Target, a DUF4406 domain-containing protein: MKKIYISGKITGVPIEQARAKFAEAERILMCSGMDPVNPMKNGLPETASWKEHMVEDIEMLLDCQAILMLSCWRTSKGAKIKKAIAEQMGMEILTFKERNIDQKNSGAIRQS

Starting nanobody, numbered sequentially along the chain: QVQLVESGGGLVQAGGSLRLSCAVSGRTSDIYVVGWFRQAPGKEREFVATIKWSNGRTLYADSVKGRFTISRDTAKNMVFLQMNSLKIEDTALYYCAVLEKRGPGPYTLPEHYDYWGQGTQVTVSS

The two are predicted to dock like this:
């Protein structure tokens, strides 16, 4: 089963909102026959520093075959760093596609 | 099943040192994190230090940083807690605990651990 690291914005987002977004991605990946790796479950306390989280999360990322970039990643320093690592390691870069109607109405391409 | 046996506790003067040991036996192939916790009289059990089994990365409670060192011997399935510069407030029953797999919550909370030892008493006198 392919391990997929879920990457997105955590810092600066209400904690329960971030947990819910990552859990939804986790559920979708499992339904697709993949093995999600969720950094919200890295085991560190909420009081752990950004540096401590980054070190733990990068270790988790390096055990994966692909990275899934949630739409909020573009405003996250941590997610940008993890995307860059994944690119240099030759990992597959994935996104969830939004419905075409929603994308057409918004008029913007946010993926890549 | 995993069994844990702590040793090395005792009476020590403030400023002194003790080394606690935790022998882990049984099904040890699945150890993810080993932690030391302590419980002082009238207080809740609190996190002291943890060590990830695979890579030795550690985490310490702020109250013990710079004074306590957790270490492991993976060949012997032993975990150690070197306690230096002991203070009266370090007096507690010290427990070793094993977490077998990464779970949904922080491994600084005792309720997330799968197996526990019976504890070893550390008493720091003035």
């Amino acid at each position: 089963m392919k391990k997929i690291y879920i990457s997105g914005k955590i810092t600066g987002v209400p904690i329960e909102q971030a947990r819910a977004k990552f859990a939804e991605a986790e559920r979708i990946l499992m339904c697709s026959g993949m093995d999600p790796v969720n950094p919200m479950k890295n085991g560190l306390p909420e009081t752990a520093s950004w540096k401590e989280h980054m070190v733990e999360d990068i270790e988790m990322l390096l055990d994966c075959q692909a990275i899934l970039m949630l739409s909020c990643w573009r405003t996250s320093k941590g997610a940008k760093i993890k995307k860059a690592i994944a690119e240099q390691m030759g990992m597959e870069i994935l996104t969830f596609k939004e419905r075409n109607i929603d994308q057409k109405n918004s008029g913007a391409i946010r993926q890549s | 099943q995993v069994q844990l046996v702590e040793s090395g506790g005792g009476l020590v003067q403030a400023g002194g040192s003790l080394r606690l040991s935790c022998a882990v036996s049984g099904r040890t192939s699945d150890i993810y994190v080993v932690g030391w916790f302590r419980q002082a009289p009238g207080k809740e059990r609190e996190f002291v230090a943890t060590i990830k089994w695979s890579n030795g990365r550690t985490l310490y409670a702020d109250s013990v940083k710079g004074r306590f060192t957790i270490s492991r011997d993976t060949a012997k399935n032993m975990v150690f807690l070197q306690m230096n510069s002991l203070k009266i407030e370090d007096t507690a029953l010290y427990y070793c605990a094993v977490l077998e797999k990464r779970g949904p919550g922080p491994y600084t909370l005792p309720e997330h651990y799968d197996y526990w030892g019976q504890g070893t008493q550390v008493t720091v006198s003035s």

All structures and binding effects described here were predicted by computation, and none was measured.

## Round 1: positions 52 and 105

The effect of histidine in place of Lys52 and glutamine in place of Gly105 was predicted to be weaker binding. In the binder's CDR2, Lys52 had formed salt bridges with target Glu56 and Glu59, while Gly105 in CDR3 had grazed target Gly43. The variant could not be placed reliably. Histidine, shorter and mostly uncharged, probably suited the glutamates poorly, though the glutamine may also have hurt.

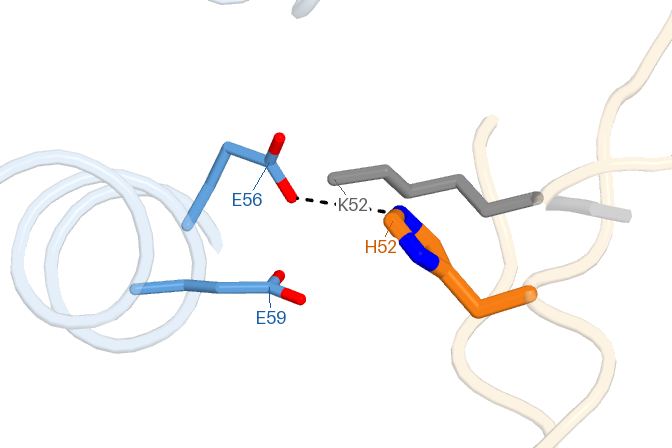
Histidine in place of Lys52, with the old side chain gray, the new one orange, and target Glu56 and Glu59 blue. In every panel, a dashed line is a polar contact in that particular model; only those that persist from model to model count as bonds in the text.

## Round 2: position 102

The computed verdict on lysine in place of Arg102 was reduced binding. This CDR3 arginine had rested against target Met60, and no dependable pose emerged without it. Since lysine kept the charge, arginine's reach or flat guanidinium group may have mattered.

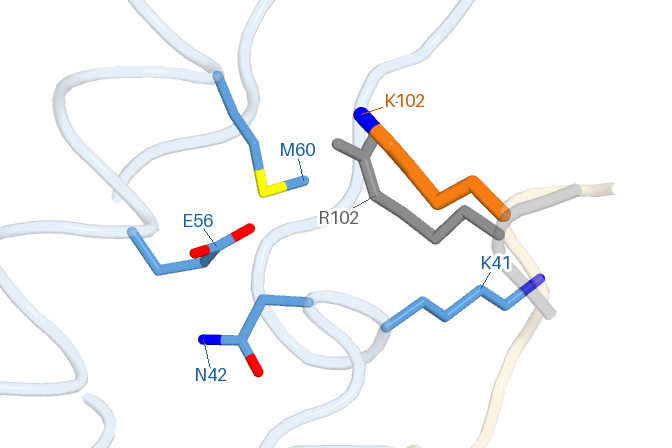
Lysine in place of Arg102, overlaid on the earlier pose near target Lys41, Asn42, Glu56 and Met60.

## Round 3: positions 102 and 106

The variant with tryptophan in place of Arg102 and valine in place of Pro106 was predicted to bind less tightly than the running best. Its position on the target was uncertain. Tryptophan may have fitted poorly beside target Met60, or losing the proline, which had brushed target Gly43 and Leu44, may have altered CDR3's shape.

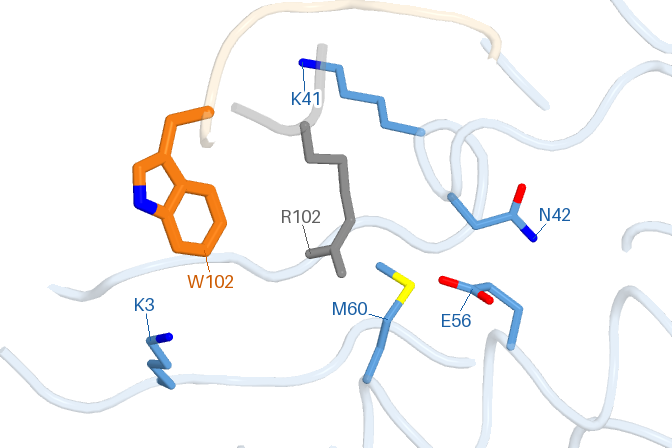
Tryptophan in place of Arg102, overlaid on the earlier pose near target Lys41, Asn42, Glu56 and Met60.

## Round 4: positions 59, 103 and 105

Isoleucine in place of Leu59, arginine in place of Gly103 and tyrosine in place of Gly105 were together modelled as unfavorable. Leu59 in CDR2 had packed against target Pro45, and the glycines had skimmed target Lys41 and Gly43. No clear pose resulted. Bulky replacements could have restricted CDR3, and the arginine could have repelled target Lys41.

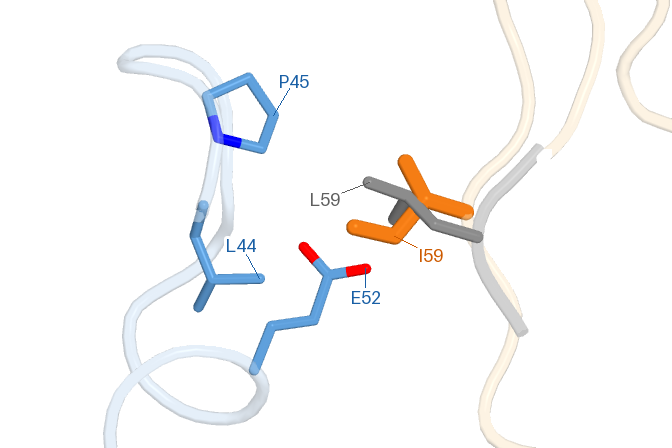
Isoleucine in place of Leu59, beside target Leu44, Pro45 and Glu52.

## Round 5: positions 59, 104 and 106

The expected effect of tyrosine in place of Leu59, aspartate in place of Pro104 and leucine in place of Pro106 was stronger binding. Where Leu59 had met only target Pro45, the broader ring also covered Leu44, Ala48 and Glu52. Asp104 turned a faint contact with target Lys41 into packing and a salt bridge, and Leu106 settled against target Pro45. Binder Tyr107 also gained hydrogen bonds to target Glu56 and the Asn42 backbone.

Wider packing and complementary charge both plausibly helped, but their contributions could not be separated. This variant replaced the starting design as the running best.

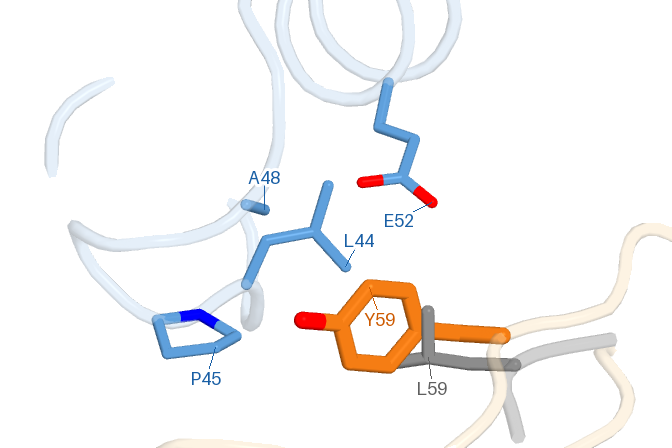
Tyrosine in place of Leu59, beside target Leu44, Pro45, Ala48 and Glu52.

## Round 6: position 107

The predicted verdict on glycine in place of Tyr107 was greatly reduced binding. Besides its newly gained hydrogen bonds, this CDR3 tyrosine had lain against target Gly43 and Leu44 and bonded backbone to backbone with Gly43. The variant had no reliable pose, suggesting that the side chain was needed to hold the two loops together.

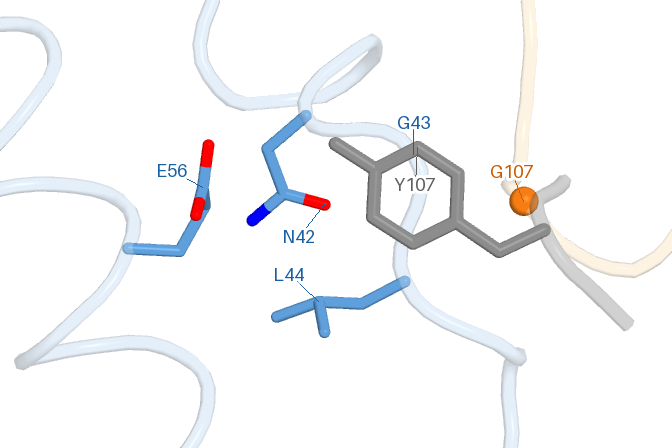
Glycine in place of Tyr107, near target Asn42, Gly43, Leu44 and Glu56.

## Round 7: position 107

With phenylalanine in place of Tyr107, the nanobody was computed to bind about as tightly as the running best. The hydrogen bonds to target Asn42 and Glu56 disappeared, but the ring's packing and the backbone bond to target Gly43 survived. Binder Leu106 gained packing against that glycine, while binder Arg102 lost its packing against target Met60. The ring thus appeared to matter more than the hydroxyl. The mutation was not carried forward from this round.

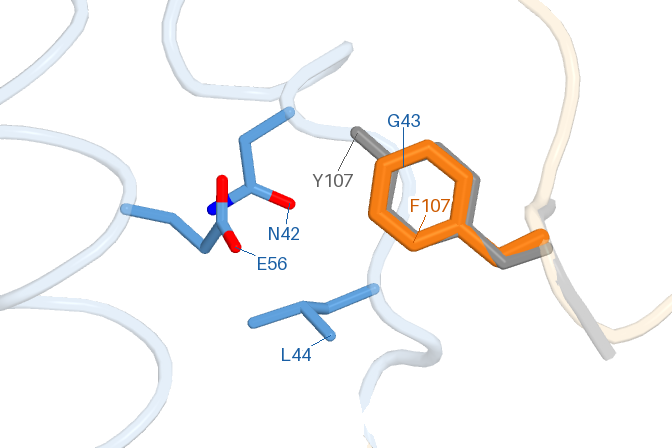
Phenylalanine in place of Tyr107, near target Asn42, Gly43, Leu44 and Glu56.

## Round 8: positions 57 and 102

Aspartate in place of Arg57 with tyrosine in place of Arg102 was predicted to be strongly unfavorable. Arg57 in CDR2 had leaned on target Val55 and formed salt bridges with Glu56 and Glu59. No convincing complex emerged. Those glutamates probably repelled the aspartate, although replacing binder Arg102 had already been costly by itself.

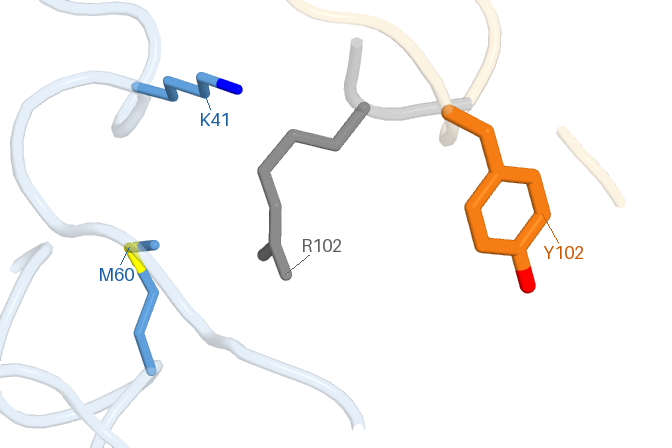
Tyrosine in place of Arg102, overlaid on the earlier pose near target Lys41 and Met60.

## Round 9: positions 59, 104 and 107

The effect of lysine in place of Tyr59, serine in place of Asp104 and isoleucine in place of Tyr107 was computed to be much weaker binding. The mutations removed both rings lying along the target loop around Leu44, as well as the charge paired with target Lys41. The pose was unresolved, and any of these losses could have contributed.

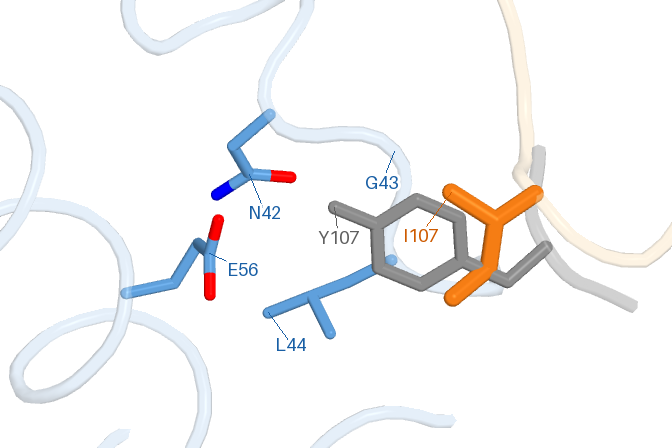
Isoleucine in place of Tyr107, near target Asn42, Gly43, Leu44 and Glu56.

## Round 10: position 108

The modelled verdict on phenylalanine in place of Thr108 was sharply reduced binding. This CDR3 threonine had sat against target Pro45, and its replacement alone left no trustworthy pose. With binder Tyr59 and Leu106 gathered around the same proline, there may have been no room for another ring.

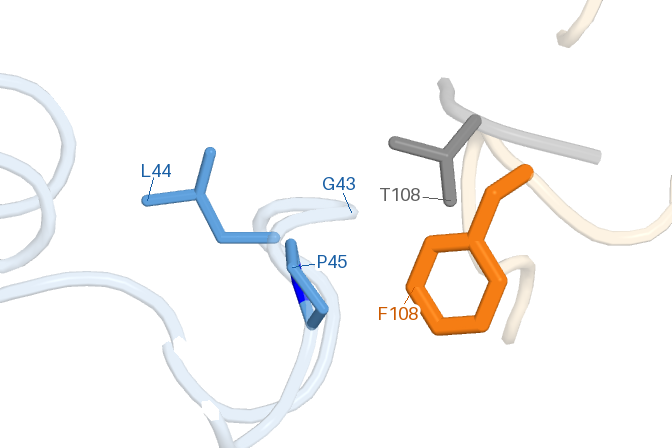
Phenylalanine in place of Thr108, beside target Gly43, Leu44 and Pro45.

## Round 11: positions 59, 106 and 107

The variant with aspartate in place of Tyr59, glycine in place of Leu106 and phenylalanine in place of Tyr107 was expected to bind far less tightly than the running best. It could not be positioned with confidence. Since Phe107 alone had been tolerated, suspicion fell on the other mutations, which stripped side chains from around target Pro45 and put an acid near target Glu52.

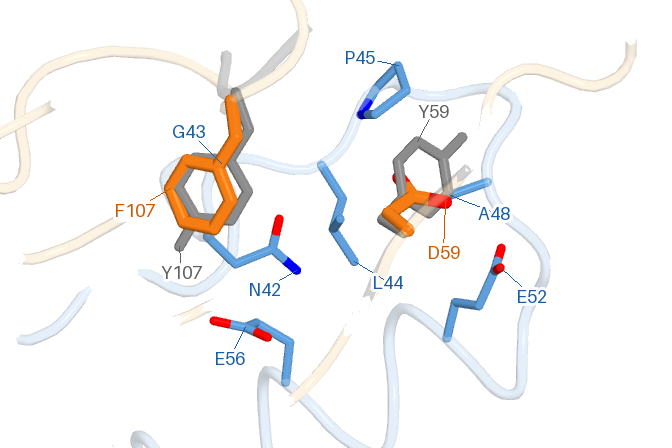
Phenylalanine in place of Tyr107 and aspartate in place of Tyr59, overlaid on the earlier pose near target Gly43, Leu44, Pro45 and Glu52.

## Round 12: position 55

Isoleucine in place of Asn55 was computed to be favorable. The CDR2 asparagine had hydrogen-bonded to target Glu59, which isoleucine only grazed. However, binder Arg57 gained packing against that glutamate, and binder Tyr107 against target Asn42. The benefit may therefore have been indirect, as isoleucine's own contacts did not explain it. Ile55 joined the running best.

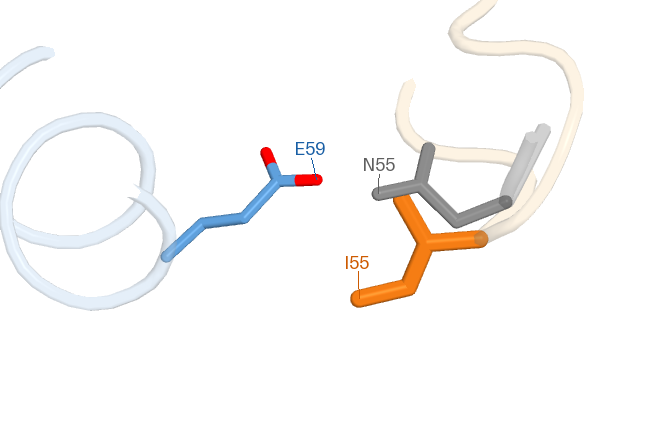
Isoleucine in place of Asn55, beside target Glu59.

## Round 13: positions 104 and 106

The effect of arginine in place of Asp104 and isoleucine in place of Leu106 was predicted to be much weaker binding. Arg104 found no lasting contact, forfeiting the salt bridge to target Lys41. Ile106 packed against target Pro45, which Leu106 by then touched only lightly. Elsewhere, binder Tyr59 lost its packing against target Ala48, and binder Tyr107 against target Asn42. Charge reversal beside a lysine seemed the likelier cause, though it was not tested alone.

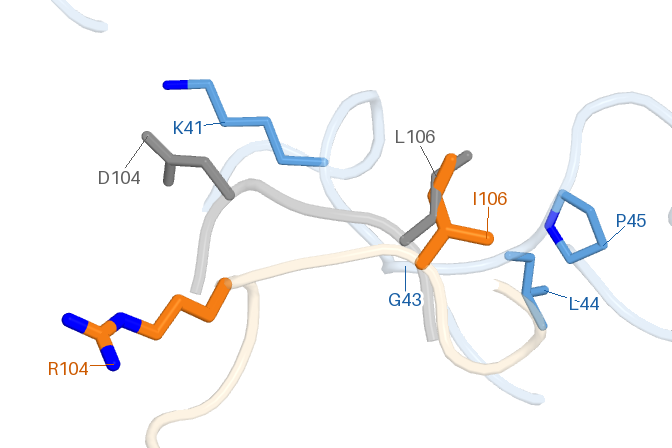
Isoleucine in place of Leu106 and arginine in place of Asp104, near target Lys41, Gly43, Leu44 and Pro45.

## Round 14: positions 57, 103 and 106

The computed verdict on glycine in place of Arg57, serine in place of Gly103 and isoleucine in place of Leu106 was greatly reduced binding. Arg57 had stretched across target Val55, Glu56 and Glu59, pairing with both acids, whereas the other two residues had made only marginal contact. No firm pose remained, most plausibly because the arginine's charge and packing were gone.

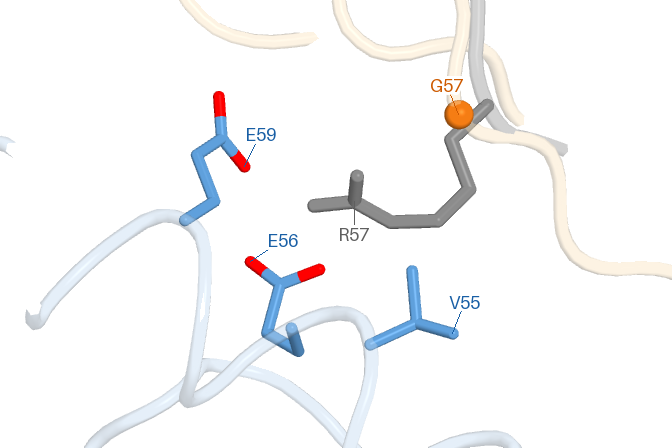
Glycine in place of Arg57, beside target Val55, Glu56 and Glu59.

## Round 15: positions 52, 59 and 107

With histidine in place of Lys52, arginine in place of Tyr59 and histidine in place of Tyr107, the modelled complex was far less tight than that of the running best. Its arrangement was uncertain. As in round 1, His52 probably weakened the pairing with target Glu56 and Glu59, and replacing both tyrosines may also have disturbed packing along the target loop.

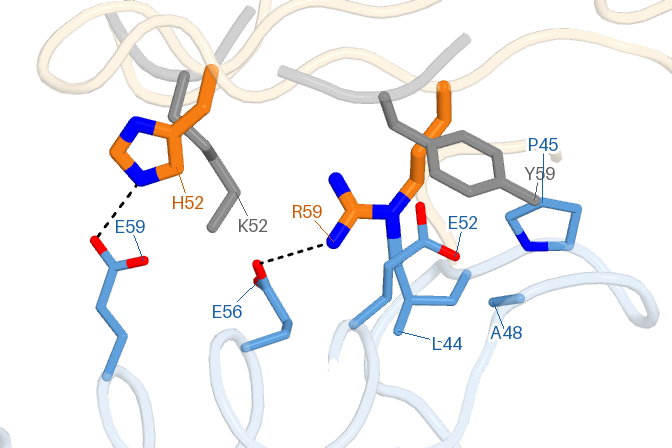
Arginine in place of Tyr59 and histidine in place of Lys52, near target Pro45, Glu52, Glu56 and Glu59.

## Round 16: positions 32 and 107

Phenylalanine in place of both Tyr32 and Tyr107 was predicted to be favorable. Tyr32 in CDR1 had brushed target Glu56, while Phe32 made no consistent contact. Phe107 gave up the hydroxyl's hydrogen bonds but kept its packing against target Asn42 and Gly43 and its backbone bond to Gly43. Binder Arg102 gained a hydrogen bond to the target Asn42 backbone, perhaps compensating.

Phe107 alone had been neutral before Ile55 arrived, so the gain could have come from Phe32 or from the combination. Both mutations were kept.

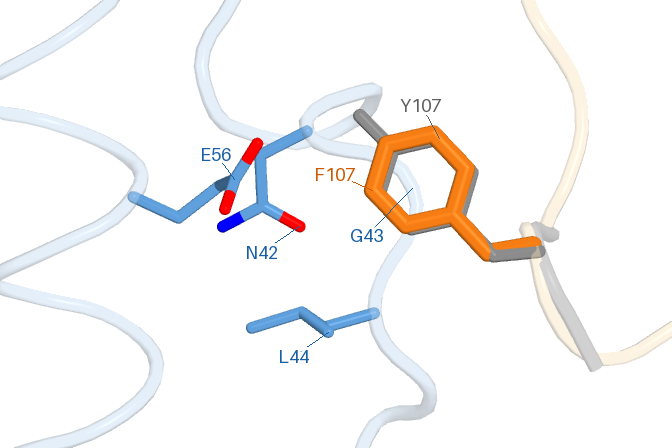
Phenylalanine in place of Tyr107, beside target Asn42, Gly43, Leu44 and Glu56.

## The overall best design

The round 16 variant carried Phe32, Ile55, Tyr59, Asp104, Leu106 and Phe107. Its predicted binding was far better than the starting design's, with moderate confidence in the modelled interface.

Final sequence: QVQLVESGGGLVQAGGSLRLSCAVSGRTSDIFVVGWFRQAPGKEREFVATIKWSIGRTYYADSVKGRFTISRDTAKNMVFLQMNSLKIEDTALYYCAVLEKRGDGLFTLPEHYDYWGQGTQVTVSS

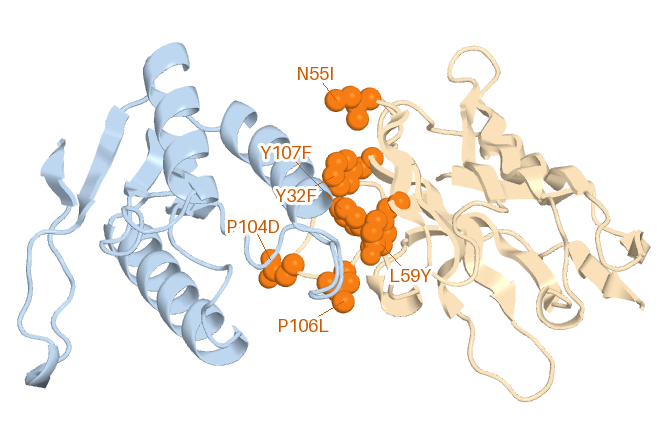
The whole final complex, with the target pale blue, the binder pale orange and side chains that differ from the start as orange spheres.

## What this target wanted from a binder

The predictions favored long, positive side chains facing the target's acidic helix: binder Lys52 and Arg57 against Glu56 and Glu59, and binder Arg102 against Glu56 and Met60. Opposite target Lys41, they favored a negative charge, supplied by Asp104.

Along the target loop from Asn42 to Ala48, they favored aromatic rings at binder positions 59 and 107, with the hydroxyl dispensable at 107. Binder Leu106 and the compact Thr108 completed the packing around target Pro45, and isoleucine was preferred to asparagine at binder position 55.

Single mutations argued against lysine at 102, glycine at 107 and phenylalanine at 108. Less directly, the predictions for combined mutations argued against removing or reversing the charges at 52, 57 and 104, or replacing the ring at 59 with a charged side chain.